# Redesigning a minibinder for a Sel1 repeat protein

The target is a Sel1 repeat family protein from Burkholderiales.

Target sequence: MLLSSGMEDEAIKMTRKAAIRGSLAAQVRLARFGEAAGISHEESDRIVDQAEVEIHEDDATAHWALWGAYDLLLGSCEYEERSRRCLAHLEAFARITGDPQAVFAVGVNYAYGRIGVESSIEQAVDWFYCAAALGHPEAMRAIRKVRNA

Starting binder: MYLISMKLKNILYDYYYEQLKKYKKNKKITKDLKKKVRKILILIYEFDETGDPKLFFKIIKKALKLMSKGNKKYVKLIIDIFKEFIEEIKNQ

The two are predicted to dock like this:
Amino acid sequence: MLLSSGMEDEAIKMTRKAAIRGSLAAQVRLARFGEAAGISHEESDRIVDQAEVEIHEDDATAHWALWGAYDLLLGSCEYEERSRRCLAHLEAFARITGDPQAVFAVGVNYAYGRIGVESSIEQAVDWFYCAAALGHPEAMRAIRKVRNA
Amino acid sequence: MYLISMKLKNILYDYYYEQLKKYKKNKKITKDLKKKVRKILILIYEFDETGDPKLFFKIIKKALKLMSKGNKKYVKLIIDIFKEFIEEIKNQ
């Protein structure tokens, strides 16, 4: 979480070091930096595409990184596929870690849907109840909101 | 607030894809479009983390500026999201 240009350069340096050591998550994060890290748009897409092929299903940090990358329109896949992959990686991260914010975010995705991912109020409510059980402060309010829509 | 930001992202994604199909033969235009869209997405990400209404208003302003030259439906959709946000604040 570096907030200045000097901190951004340090974050890139740290990310590159981890990527060289084989961290798939770091490779994807580096692609998200893009031109700031000397990586073209085309190369960023290639890195994301390769990471999608190489990811191990238990690699939570890689799932989180890919979710963020697809959310920022990286990757060469079509729009519907990108949306599907985006949600799938978020779900994987949420299931592996139990992170309350990630669980809540999955619920929101089901509540509104995305192109390529059909909405489901029933699934949204299930995920929101899980988020509430994990202590997420907005989960119960979200349930009320989606039921009243 | 994440529900409102998700709706906003979906509108932005739809706009982006529509424009991409329209200008797919012009790499300069599509590259510039992607950069503009990503800047707004990053601001939405910051809004999701902070809840700062000033960021939301900045996002709406940038989204309207980006989409004002396109299909008028996107402007209406963005205005509707803005109205929903205002109602959300008033009910808190």
């Amino acid at each position: 979480m570096l907030l200045s240009s000097g901190m951004e350069d340090e974050a890139i340096k740290m990310t590159r070091k981890a990527a060289i050591r084989g961290s798939l998550a770091a490779q994807v994060r580096l692609a998200r930096f893009g031109e700031a890290a000397g990586i073209s748009h085309e190369e960023s897409d290639r890195i994301v595409d390769q990471a999608e092929v190489e990811i191990h299903e238990d690699d939570a940090t890689a799932h989180w990184a890919l979710w963020g990358a697809y959310d920022l329109l990286l990757g060469s896949c079509e729009y519907e596929e990108r949306s599907r992959r985006c949600l799938a990686h978020l779900e994987a991260f949420a299931r592996i870690t139990g992170d309350p914010q990630a669980v809540f975010a999955v619920g929101v995705n089901y509540a509104y849907g995305r192109i390529g991912v059909e909405s489901s109020i029933e699934q949204a409510v299930d995920w929101f109840y899980c988020a509430a059980a994990l202590g997420h402060p907005e989960a119960m309010r979200a349930i009320r909101k989606v039921r009243n829509a | 607030m994440y529900l409102i930001s998700m709706k906003l992202k979906n509108i932005l994604y739809d706009y982006y894809y529509e424009q991409l199909k329209k200008y797919k033969k012009n790499k300069k235009i599509t590259k510039d479009l992607k950069k503009k869209v990503r800047k707004i997405l990053i601001l939405i990400y910051e809004f999701d983390e902070t809840g700062d209404p000033k960021l939301f208003f900045k996002i709406i302003k940038k989204a309207l500026k980006l989409m004002s030259k396109g299909n008028k439906k996107y402007v209406k959709l963005i205005i509707d999201i803005f109205k929903e946000f205002i109602e959300e604040i008033k009910n808190q």

Every structure and binding outcome described here is predicted by computer rather than measured.

## Round 1: L41I

Swapping leucine for isoleucine in the binder's second helix, L41I, raises predicted affinity. The leucine touches the target's L72 and L73, while isoleucine keeps only L72. Its shape may fit this greasy patch better, though the contacts alone don't explain the gain. This design becomes the parent, the base for further swaps.

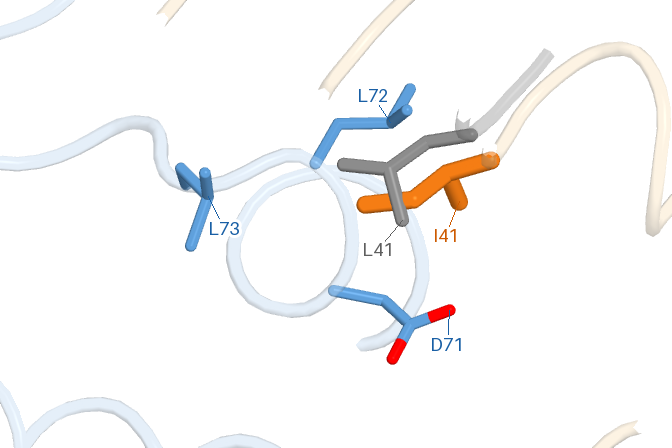
L41I near target D71, L72 and L73, with the old side chain in gray, the new one in orange and target residues in blue. In every panel, a dashed line is a polar contact in that particular model; a bond that most other predictions lack is treated as absent in the text.

## Round 2: M6F

With M6F, in the binder's first helix, predicted affinity is higher. Like methionine, phenylalanine rests against the target's V108, N109 and Y112, although it gives up R114. A rigid aromatic ring plausibly suits the valine and tyrosine better than a flexible chain does. Binder Y17 also gains a hydrogen bond to target R82. The swap is kept.

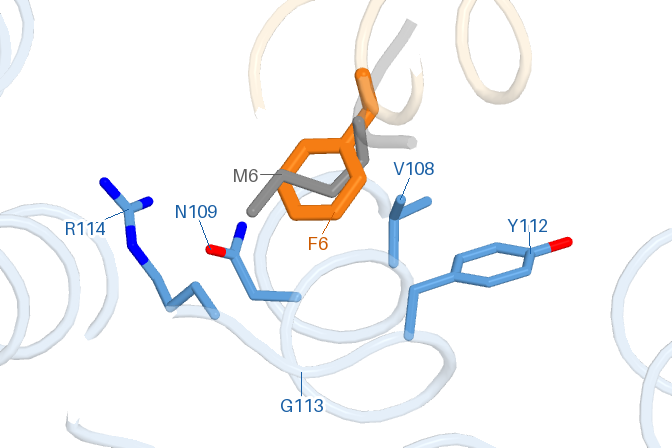
M6F beside target V108, N109, Y112 and R114.

## Round 3: Y13H

Y13H, further along the first helix, leaves predicted affinity about the same. Tyrosine hydrogen-bonds to both the backbone and side chain of target D71 and leans on L73. Histidine keeps the backbone bond and sits against D71, but loses the rest. New contacts elsewhere, including a salt bridge from binder K34 to target D45, may compensate. The parent keeps Y13.

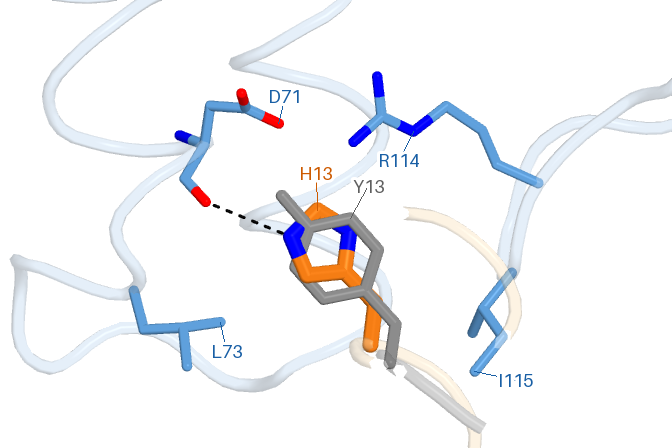
Y13H with target D71, L73, R114 and I115.

## Round 4: K9H and Y45M

Pairing K9H in the first helix with Y45M in the second lowers predicted affinity. Both original residues engage target D71, lysine through a salt bridge and tyrosine through a hydrogen bond. Histidine offers a hydrogen bond in place of the bridge, while methionine leaves D71 and touches target G68 and L72. A looser hold on the aspartate is a likely cause, but either swap could be responsible.

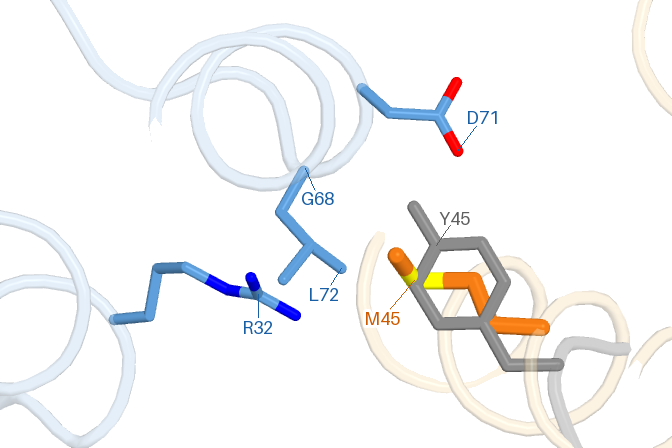
Y45M among target R32, G68, D71 and L72.

## Round 5: K9Y

Predicted affinity is lower with K9Y alone. The new tyrosine hydrogen-bonds to the backbone and side chain of target D71, but the salt bridge disappears, and binder Y13 loses its own bonds to that residue. The tyrosines seem to compete for one partner, so the binder gives up a charge pair for little in return.

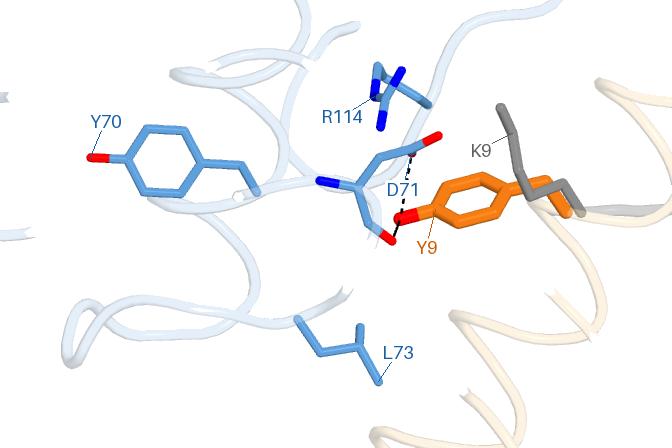
K9Y near target Y70, D71, L73 and R114.

## Round 6: F6I and K35I

Together, F6I and K35I send predicted affinity far lower. Isoleucine at position 6 reaches only target V108, losing the ring's contacts with N109 and Y112. In the second helix, K35 lies against target H41, whereas its replacement finds no lasting partner. Both helices lose contact, and their shares of the damage can't be separated.

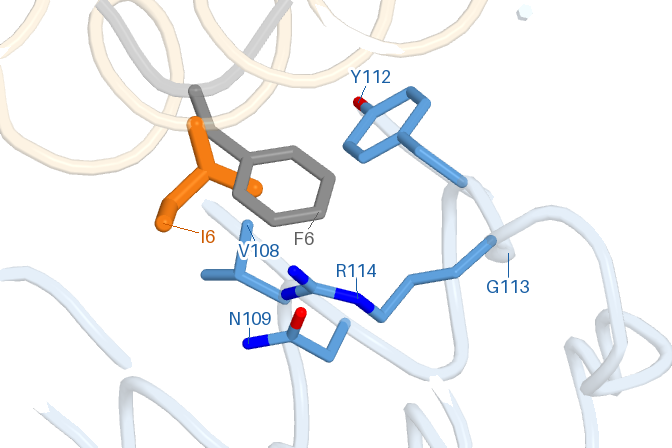
F6I beside target V108, N109 and Y112.

## Round 7: N10W and K35Q

The combination of N10W and K35Q has lower predicted affinity than the parent. In the first helix, tryptophan preserves asparagine's hydrogen bond to the backbone of target G113 and spreads over G113 and R114. Glutamine, however, only grazes target H41, and binder Y17 loses its bond to target R82. Covering more of the target's loop does not guarantee a better design.

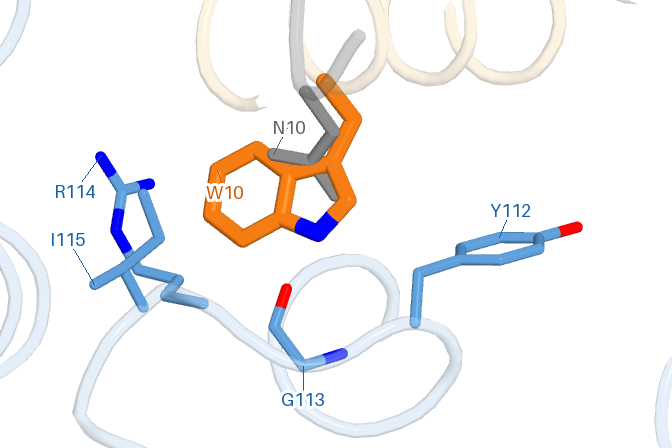
N10W alongside target Y112, G113, R114 and I115.

## Round 8: K9R and E49L

Predicted affinity falls with K9R and E49L. Arginine keeps the positive charge, yet it hardly meets target D71, and the salt bridge is gone. In the second helix, E49 only brushes target M1, and leucine makes no stable contact. Geometry may matter as much as charge at position 9, though the paired swap leaves that uncertain.

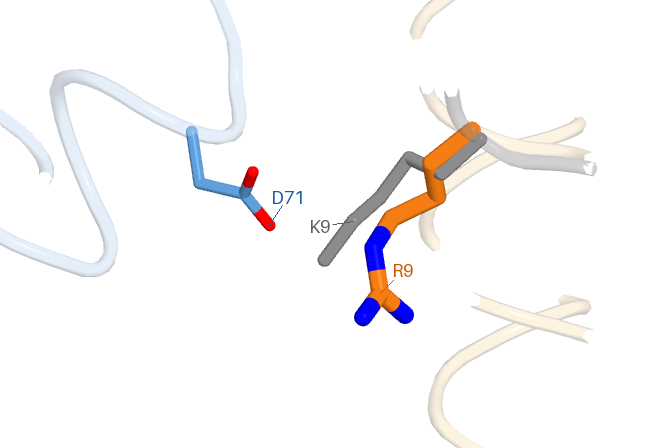
K9R and target D71.

## Round 9: F6L

On its own, F6L gives lower predicted affinity. Leucine still meets target V108 and N109 but no longer reaches Y112, and binder Y2 slips away from target F104. Methionine and phenylalanine both reach Y112, while leucine and isoleucine do not, which suggests that this position needs reach as well as greasiness.

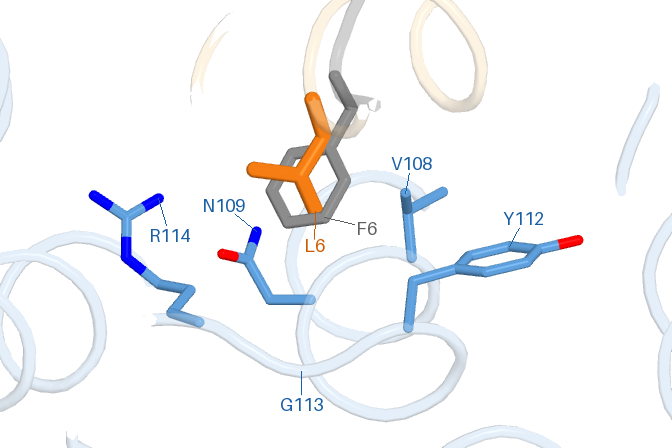
F6L with target V108, N109 and Y112.

## Round 10: K9D and D14E

K9D and D14E, both in the first helix, leave predicted affinity far lower. The salt bridge to target D71 gives way to a close encounter between negative charges. Meanwhile, the longer glutamate at position 14 settles against target I115, which aspartate only skims. Repulsion at position 9 is the likelier culprit, although neither swap is tested alone.

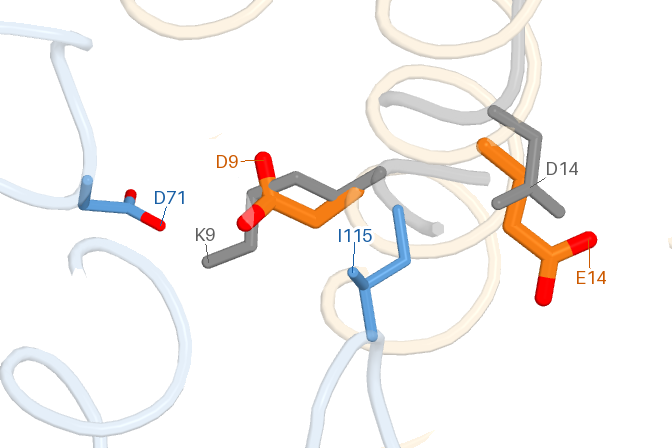
K9D and D14E with target D71 and I115.

## Round 11: Y13F and R38S

With Y13F and R38S, predicted affinity drops. Phenylalanine stays against target L73 but, lacking a hydroxyl, forfeits tyrosine's hydrogen bonds to D71. In the second helix, arginine lies along target L72 and bonds to the backbone of R32; the short serine bonds to the backbone of L72 instead. Either loss could account for the result.

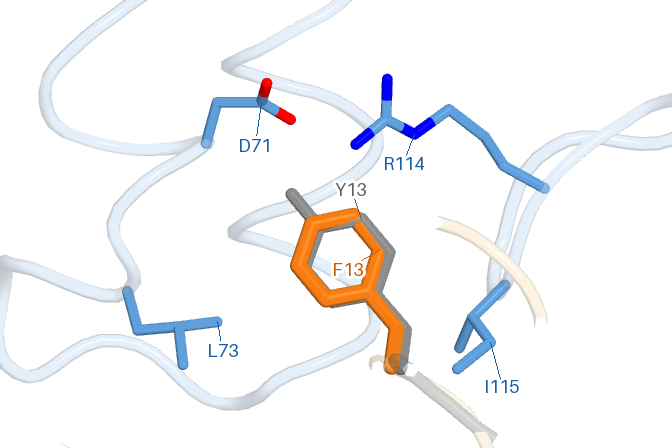
Y13F near target D71, L73, R114 and I115.

## Round 12: L3N and N10Q

The first-helix swaps L3N and N10Q lift predicted affinity. Leucine touches target F104, V108 and Y112, while asparagine retains only Y112. At position 10, glutamine trades the backbone bond with target G113 for contact with R114, perhaps thanks to its extra length. The interface mostly sheds contacts, so they don't readily explain the gain, and neither swap can claim it alone. Both join the parent.

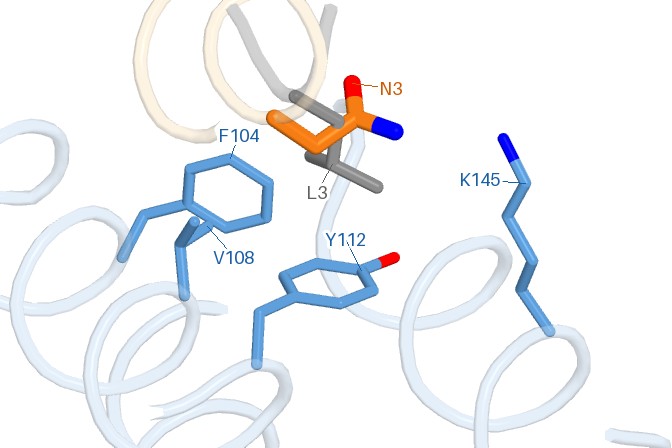
L3N beside target F104, V108, Y112 and K145.

## Round 13: Q10T

Q10T lowers predicted affinity relative to the new parent. Glutamine lies against target R114, whereas threonine makes only glancing contact with G113. A short, branched side chain probably cannot span the gap to this loop, and threonine is also generally less comfortable in a helix.

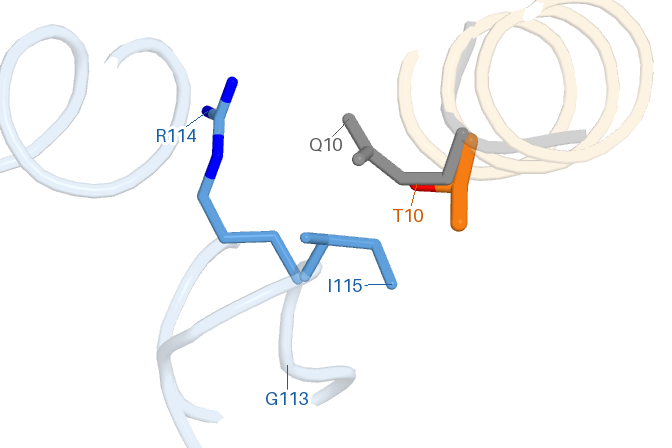
Q10T near target G113, R114 and I115.

## Round 14: Y13E

Predicted affinity comes out lower for Y13E. Glutamate still touches target L73, but it loses tyrosine's hydrogen bonds to D71 and brings a negative charge close to that aspartate. As in round 10, the result points to a site that disfavors acidic neighbors.

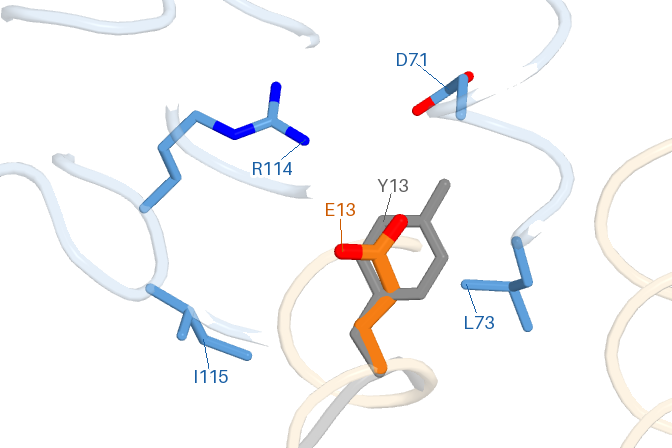
Y13E with target D71, L73, R114 and I115.

## Round 15: K34R

After K34R, in the second helix, predicted affinity is essentially unchanged. Both side chains rest on target L73 and hydrogen-bond to its backbone. Arginine adds a salt bridge to target D45 without evident benefit, possibly because water competes for those charges. The parent keeps its lysine.

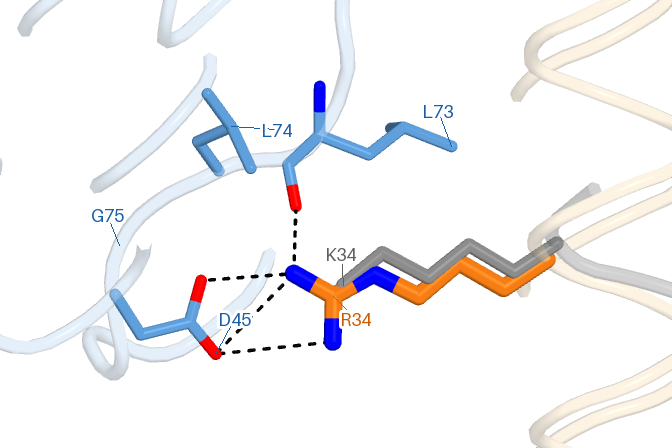
K34R among target D45, L73, L74 and G75.

## The final design

The best design is the one from round 12, carrying L3N, M6F, N10Q and L41I. Its predicted affinity is far higher than the starting binder's, and its interface is modelled with confidence.

Final binder: MYNISFKLKQILYDYYYEQLKKYKKNKKITKDLKKKVRKIIILIYEFDETGDPKLFFKIIKKALKLMSKGNKKYVKLIIDIFKEFIEEIKNQ

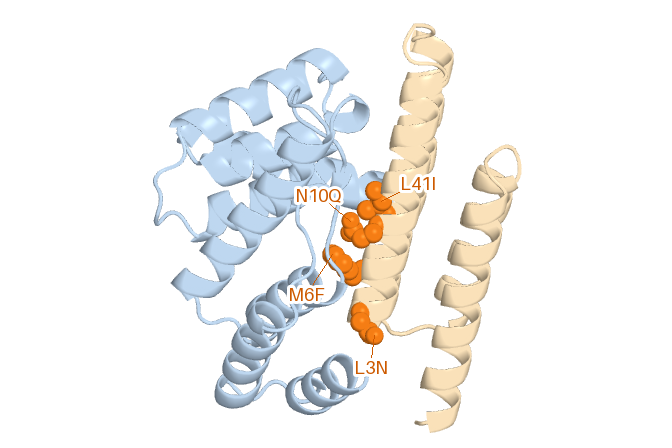
The final complex, with the target in pale blue, the binder in pale orange and side chains that differ from the start as orange spheres.

## What this target wants from a binder

The predictions favor a binder that surrounds target D71 with complementary partners: lysine at position 9 for a salt bridge, and hydrogen-bonding tyrosines at 13 and 45. Histidine is tolerated at 13, while the case for Y45 rests on its contacts and a paired swap. Every design that replaces K9 fares worse, even the one with arginine.

Against target V108, N109 and Y112, phenylalanine is the best residue tried at binder position 6. Isoleucine is preferred to leucine at 41, beside target L72. Glutamine at 10 reaches target R114 and is favored in combination with asparagine at 3. At 34, either lysine or arginine can hold the backbone of target L73.

The models argue against acidic side chains near target D71, smaller branched residues at binder position 6 and threonine at 10. Replacing the binder's K35 or R38 also calls for caution, although those swaps appear only in pairs. Extra contact alone is a poor guide, since a bulkier side chain or an added salt bridge need not raise predicted affinity.